# Editing a nanobody against a VOC domain-containing protein

The target is a VOC domain-containing protein from Streptomycetaceae.

Target sequence: MITALDHVQLAAPPGTEPLLRAFYGDVLQMAEIAKPAPLADTGGCWFAADGGRVRIYLGIEEGFRPTHKAHPGLAVSEIDEFATRLGELGALVVWDETLPPSRRFYTQDPVGNLLEFVESAPQS

Starting nanobody, numbered sequentially along the chain: QVQLQESGGGLVQAGGSLRLSCAASGRTGGISVMGWFRQAPGKEREFVATIYRIFGVTYYTDSVKGRFTISRDNAKNTVYLQMNSLKPDDTAVYYCAARRYWFVDYSDSEYFDYWGQGTQVTVSS

Here is the predicted structure of the unmutated complex.
């Protein structure tokens, strides 16, 4: 049985790890996690949030081009403050209001991967 | 609207140094990427250096690595290009460029939305 989403693999051009660390580490406040030793020399960087339950792996891909549709959706708290902070830092913020009461917006990371942020339900 | 004003160009002997400045004015909020491109007579405009202003990350074309340094003063909405060990092949009009959103191919001039008028740099042998 599939029991959970373990991680999302995204791609990035060679030499962009500083941009990825600035965005996923500093802007999204995800923790960088160590790659397994067999993969230590392959480039890229791995990130986690929510105590390790959310994992995004950025792998280096020669000739990388971002897709226009494929993307992860990430649940976030305080979505208005989150979107405002990203916009002030230079993110494109595109709200999708077609599915009320669900609130969500799209952005791109610095290498062009599409990301969706969805307002999380209140915790019980 | 954003206006970019370059300064600091001029004539210099080979081995010398120049420092270019590019001041941004107008609606400068949200400008996340700035850079320098150059164009010699009869040649295509080429990438020189780019800085992601908020991230502090920089990229350079290979022919200027170790000689040129791009830097920023975010309080003044200004970027600089320190050019050391200048060569006659560095002779060109240098253009400042800027982009609002951080996604950009940092070396591709078509991704930049705003451009200065350019400043001439001439390196004599």
């Amino acid at each position: 049985m599939i029991t959970a989403l373990d991680h999302v693999q995204l791609a990035a051009p060679p030499g962009t790890e500083p941009l990825l660390r600035a965005f996923y580490g500093d802007v999204l406040q995800m923790a960088e996690i160590a790659k397994p030793a067999p993969l230590a020399d392959t480039g890229g960087c791995w990130f986690a949030a929510d105590g390790g339950r959310v994992r995004i792996y950025l792998g280096i891909e020669e000739g990388f081009r971002p897709t226009h549709k494929a993307h992860p959706g990430l649940a976030v708290s305080e979505i208005d403050e989150f979107a405002t902070r990203l916009g002030e830092l230079g993110a494109l913020v595109v709200w999708d209001e077609t599915l009320p009461p669900s609130r969500r917006f799209y952005t791109q990371d610095p290498v062009g991967n599409l990301l969706e942020f969805v307002e999380s339900a209140p915790q019980s | 609207q954003v206006q970019l004003q370059e300064s600091g160009g001029g004539l210099v002997q080979a081995g010398g140094s120049l420092r270019l400045s590019c001041a941004a004015s107008g609606r400068t909020g949200g400008i996340s990427v700035m850079g320098w491109f150059r164009q010699a007579p009869g040649k295509e405009r080429e990438f020189v250096a780019t800085i992601y202003r908020i991230f502090g990350v920089t990229y350079y074309t290979d022919s200027v690595k170790g000689r040129f340094t791009i830097s920023r003063d975010n309080a003044k909405n200004t970027v600089y290009l320190q050019m050391n060990s200048l060569k006659p092949d560095d002779t060109a009009v240098y253009y400042c460029a800027a982009r609002r959103y951080w996604f950009v191919d940092y070396s591709d001039s078509e991704y930049f939305d705003y451009w200065g008028q350019g400043t001439q740099v001439t390196v004599s042998s």

None of these binders has been made or tested; structures and outcomes alike are computed predictions.

## Round 1: S32A/V57I/V104P

Once S32A/V57I/V104P is introduced, the nanobody is predicted to bind more weakly than the starting design, our first template. In CDR2, I57 keeps valine's contacts with target P18 and L19, while CDR3's P104 loses a faint contact with target P110. Binder F55 and W102 also change partners, perhaps because proline constrains the loop, though no edit is isolated. The template stays.

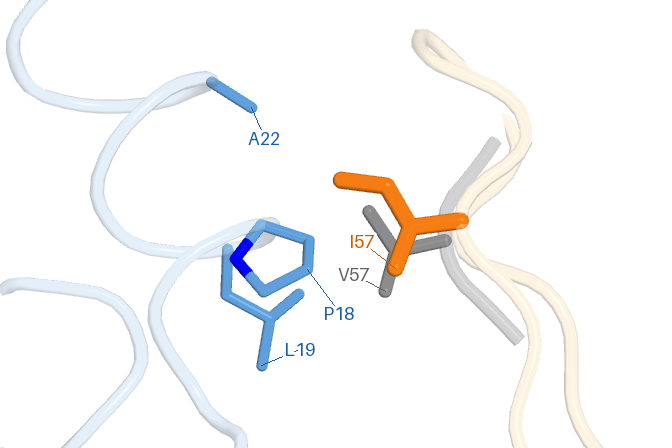
V57I beside target P18, L19 and A22, with the old side chain gray, the new one orange and target residues blue. The close-ups each come from a single predicted structure, whose polar contacts are dashed; the description keeps to bonds found in a majority of the models.

## Round 2: I54W/F55Y/Y101N

The I54W/F55Y/Y101N variant's affinity is estimated to be far lower than the template's. In the template, binder I54 rests against target L89, F55 against L19, A22 and P110, and Y101 against A91 and L92. The variant cannot be placed reliably and is dropped. Added bulk and polarity may both suit these nonpolar partners poorly.

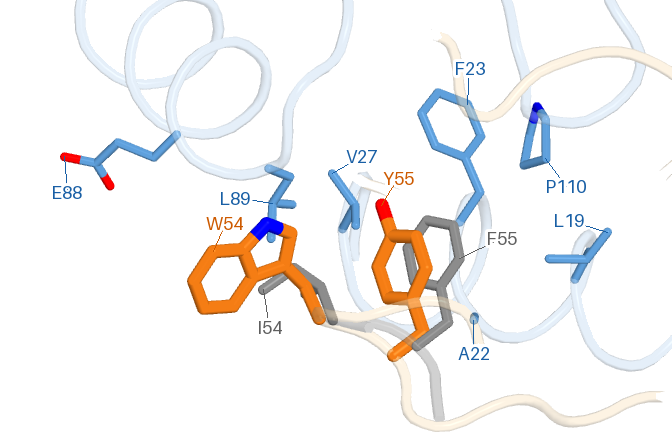
F55Y and I54W with target L19, A22, L89 and P110.

## Round 3: Y52R/F103I

In terms of predicted binding, Y52R/F103I is a large step backward. The template's Y52, in CDR2, lies against target L19, and its F103, in CDR3, meets target Q108, V111 and G112. No dependable pose emerges with both rings gone. A charge beside leucine or the loss of a flat surface could be responsible. Neither edit is kept.

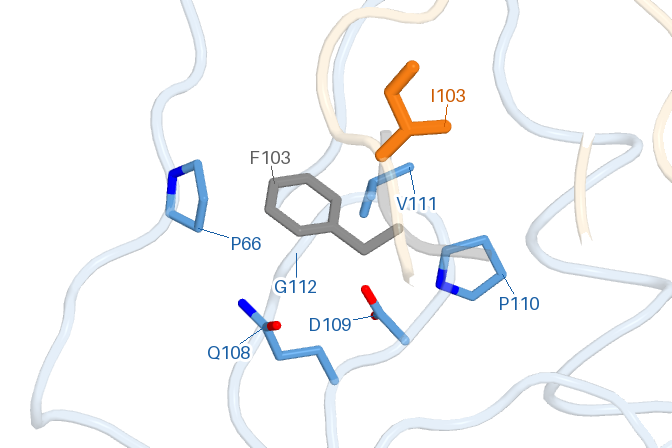
F103I laid onto the earlier design's pose, near target Q108, V111 and G112.

## Round 4: I54H/Y59F

I54H/Y59F, within CDR2, is predicted to favor binding. H54 retains isoleucine's contact with target L89. F59 gives up a hydrogen bond to the backbone of target G15 but stays against L19, and binder F55 now also reaches target V27. That hydrogen bond therefore seems dispensable, although we cannot credit either edit alone. This variant becomes the template.

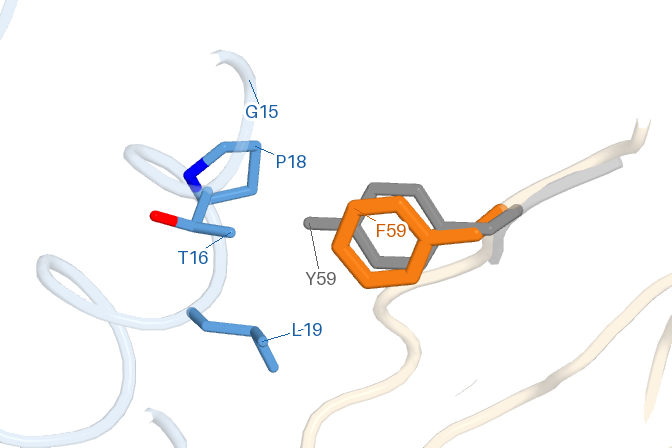
Y59F beside target G15, T16, P18 and L19.

## Round 5: Y101T/W102Q

With Y101T/W102Q introduced, the nanobody is expected to become a much weaker binder. The template's W102 nestles among target F23, L89, G90, A91 and P110, and hydrogen-bonds to the backbones of G90 and Q108. Smaller polar residues here and at neighboring position 101 probably remove much of CDR3's hydrophobic contact. The variant has no convincing pose and is discarded.

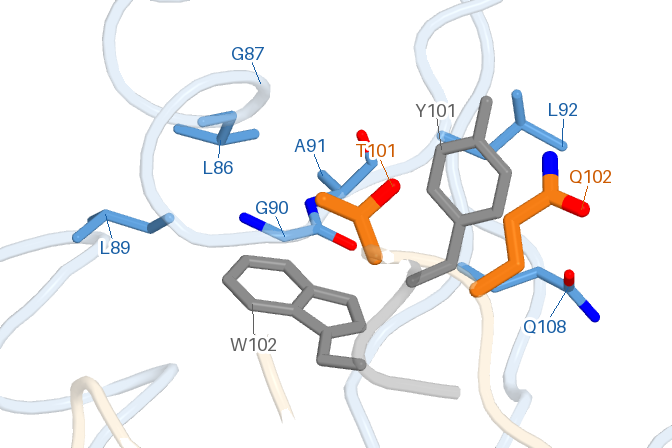
W102Q and Y101T laid onto the earlier design's pose, near target L89, G90, A91 and L92.

## Round 6: F55Y/F103I

The computed affinity of F55Y/F103I falls far below that of the template, which we retain. Binder position 55 gains a hydroxyl amid nonpolar target L19, A22, V27 and P110, while position 103 loses the ring that meets target P66, Q108, V111 and G112. The pose is uncertain. Both edits appear in earlier losses, but neither is tried alone.

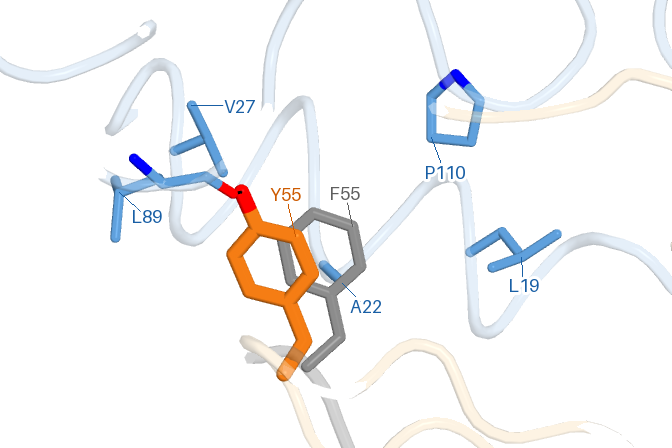
F55Y among target L19, A22, V27 and P110.

## Round 7: S32G/Y101F

For modelled binding, S32G/Y101F is a major setback, so the template stands. In CDR1, G32 still brushes target L89 and G90, and binder F101 still lies against target A91 and L92. These unchanged contacts do not explain the loss. Glycine's flexibility or the missing tyrosine hydroxyl might alter how the loops are held.

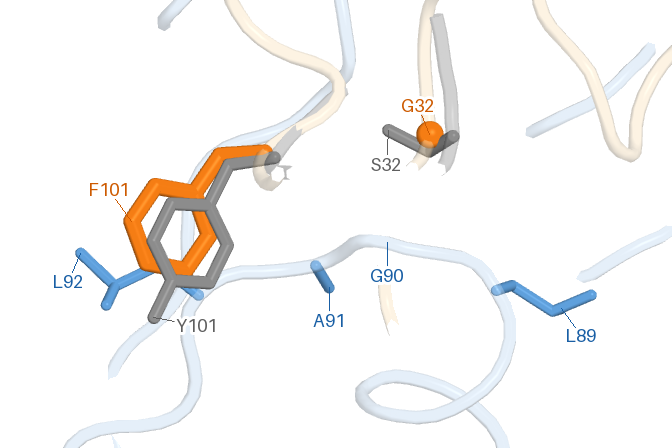
Y101F and S32G with target L89, G90, A91 and L92.

## Round 8: S32A/V104G

S32A/V104G, in CDR1 and CDR3, favors binding in the prediction and joins the template. Both positions keep their marginal contacts, but binder F103 trades target V111 and G112 for L92. S32A also appears in round 1, where position 104 is proline, so glycine may let CDR3 settle where proline cannot. That round also includes V57I, which keeps the comparison tentative.

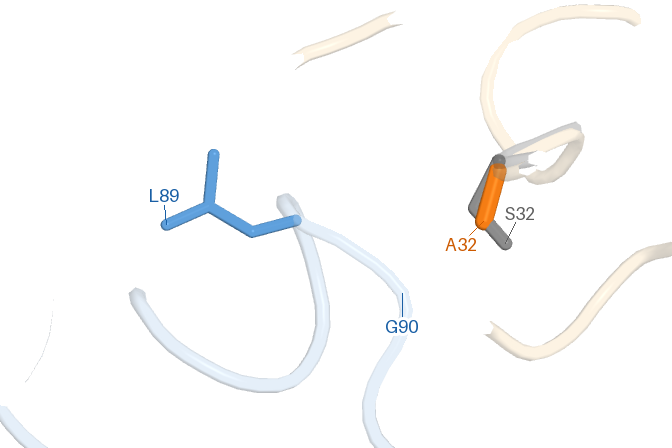
S32A beside target L89 and G90.

## Round 9: R100Y/F103W

Once R100Y/F103W is made in CDR3, predicted binding weakens. Binder position 100 only grazes target G90 with either side chain. W103 gains a hydrogen bond to target Q108 and contact with P110, but leaves L92. Losing that hydrophobic contact may outweigh the gains, or removing arginine's charge may matter. We keep the template.

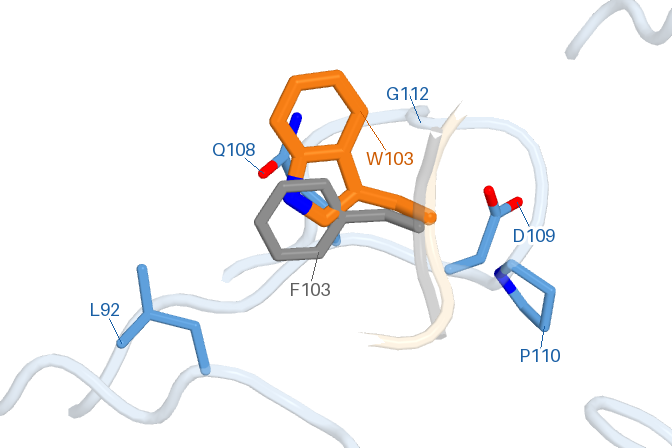
F103W with target L92, Q108 and P110.

## Round 10: V57I/Y101H/Y106F

The V57I/Y101H/Y106F variant's affinity is estimated to be much lower than the template's. Binder I57 keeps target P18 and L19, and position 106 has no lasting contact before or after. H101 holds target L92 but loses A91, the pose shifts, and binder F55 leaves target P110. The smaller ring at 101 is a plausible but unproven cause. The variant is set aside.

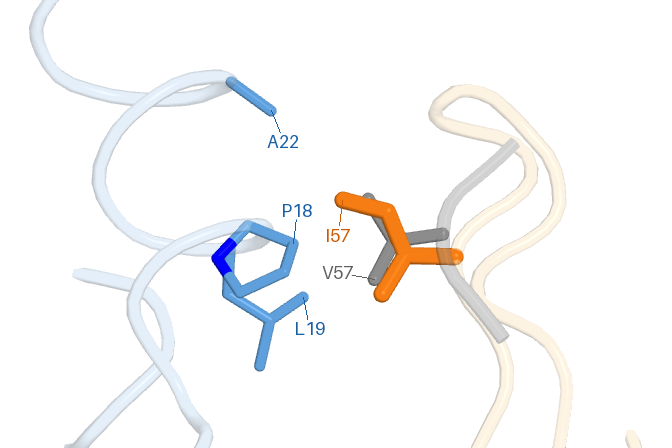
V57I next to target P18, L19 and A22.

## Round 11: G29R/H54L

In terms of predicted binding, G29R/H54L is a long step backward, and neither edit survives. Binder L54 meets target L89 as histidine does, and position 29 has no persistent partner either way, so the contacts offer no explanation. Replacing glycine might restrict CDR1's backbone, or position 54 might prefer histidine.

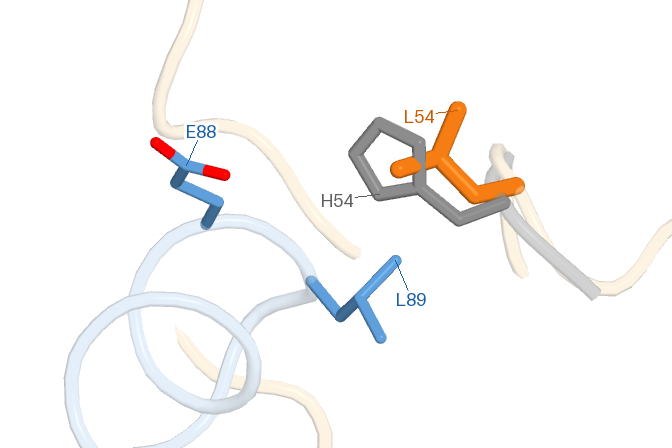
H54L beside target E88 and L89.

## Round 12: V57Y/F59H/W102K

V57Y/F59H/W102K, spanning CDR2 and CDR3, is predicted to disfavor binding strongly. Lysine would bring a charge into the largely nonpolar site around target F23 and L89, which is usually costly. The other edits change the bulk and polarity facing target P18 and L19. No trustworthy pose is found, and the template is unchanged.

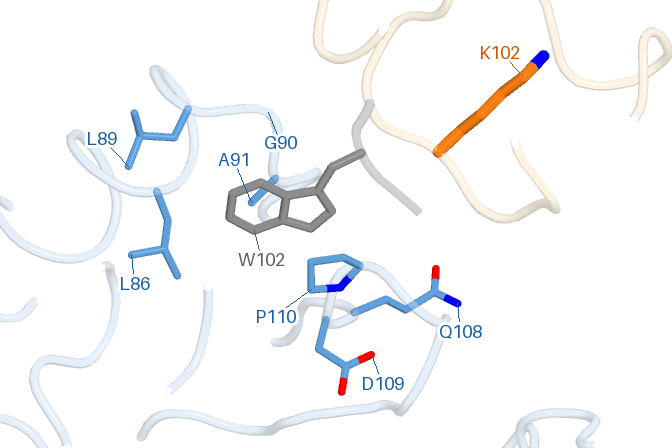
W102K laid onto the earlier design's pose, near target L89, A91, Q108 and P110.

## Round 13: F55L/W102F/F103H

Once F55L/W102F/F103H is introduced, the nanobody is predicted to bind more tightly. F102 keeps tryptophan's nonpolar partners and the backbone hydrogen bond with target G90, and adds contact with D109. Lacking the indole NH, it loses the bond to target Q108's backbone. Binder H103, however, hydrogen-bonds to Q108 and reaches P110 while retaining L92, which W103 loses in round 9. Binder L55 only skims its former partners.

The smaller CDR3 rings may fit better together, though the credit belongs to the whole set. This variant becomes the template.

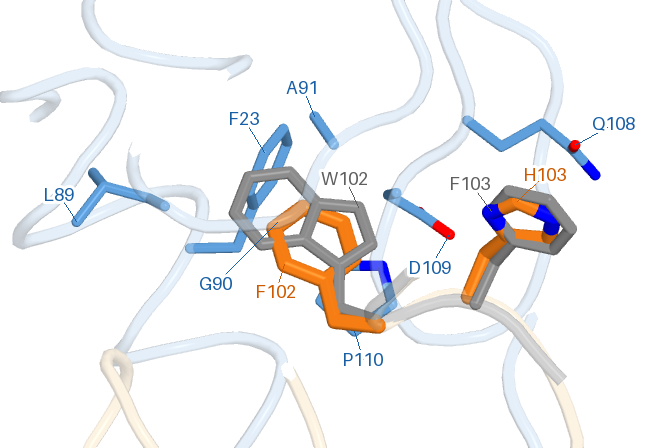
W102F and F103H with target F23, G90, Q108, D109 and P110.

## Round 14: Y52G/F59I

The Y52G/F59I variant's affinity is computed to be far below the template's. Both original rings lie against target L19. Glycine removes one side chain altogether and isoleucine replaces the other with a branched shape, probably uncovering that leucine. The variant finds no reliable placement and is dropped.

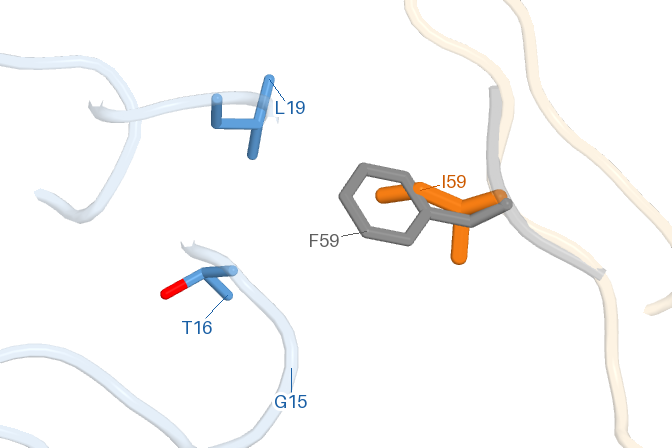
F59I laid onto the earlier design's pose, near target G15, T16 and L19.

## Round 15: V57A/F59Y/F102L

For predicted binding, V57A/F59Y/F102L is a large loss, and the template stays. Alanine offers target P18 and L19 less surface, and leucine removes the ring beside target F23. The new contacts cannot be read with confidence. Since the starting design accommodates Y59, the other two edits are the likelier causes.

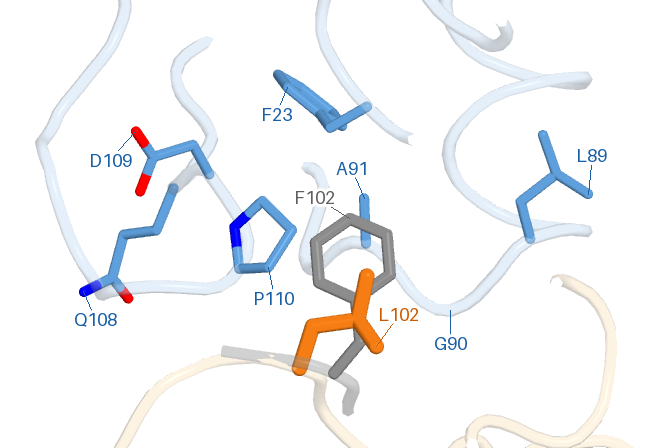
F102L laid onto the earlier design's pose, among target F23, L89, A91 and P110.

## Round 16: Y52S/F59Y/Y101H

Y52S/F59Y/Y101H, within the binding loops, is expected to disfavor binding heavily. Serine removes a ring from target L19, Y59 restores a hydroxyl nearby, and histidine shrinks the ring facing target A91 and L92. Thinner contact at both patches may explain why no clear pose emerges. These edits are not kept.

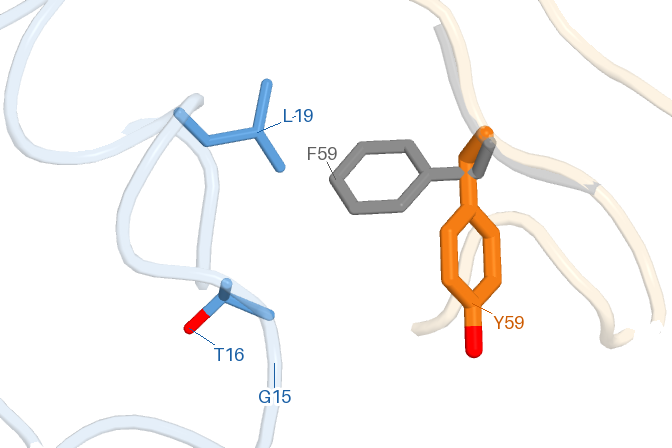
F59Y laid onto the earlier design's pose, near target G15, T16 and L19.

## What this target wants from a binder

The best design is the template from round 13, predicted to bind far better than the start. It carries S32A/I54H/F55L/Y59F/W102F/F103H/V104G, and its interface is modelled with confidence.

Final sequence: QVQLQESGGGLVQAGGSLRLSCAASGRTGGIAVMGWFRQAPGKEREFVATIYRHLGVTFYTDSVKGRFTISRDNAKNTVYLQMNSLKPDDTAVYYCAARRYFHGDYSDSEYFDYWGQGTQVTVSS

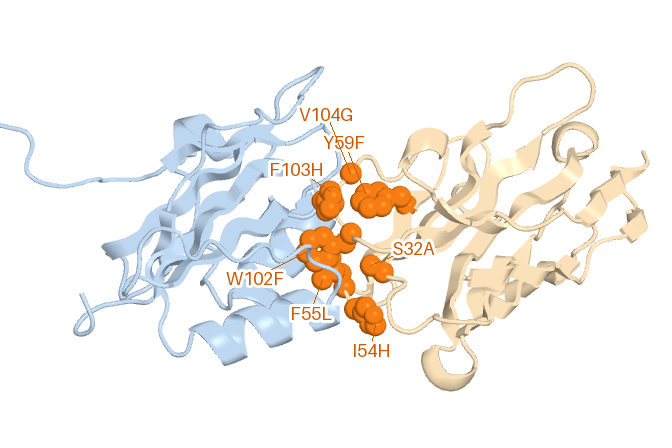
The final complex, with the target pale blue, the binder pale orange and side chains that differ from the start as orange spheres.

The predictions favor a CDR3 built around three rings. Binder Y101 covers target A91 and L92. An aromatic residue at 102, phenylalanine in the best design, sits among target F23, L89 and P110 and pairs its backbone with G90. Binder H103 combines contact with target L92 and a hydrogen bond to Q108. Beside them, binder G104 makes a backbone hydrogen bond with target P110 in the final model.

In CDR2, the predictions favor hydrophobic cover for target L19, supplied by binder Y52, V57 and F59, together with H54 against target L89. Leucine suffices at binder position 55.

They disfavor variants that remove the ring at binder position 52 or 102, replace Y101 even with phenylalanine, or put tyrosine at 55 or isoleucine at 103. Because every edit is tried alongside others, these preferences are inferences from combinations.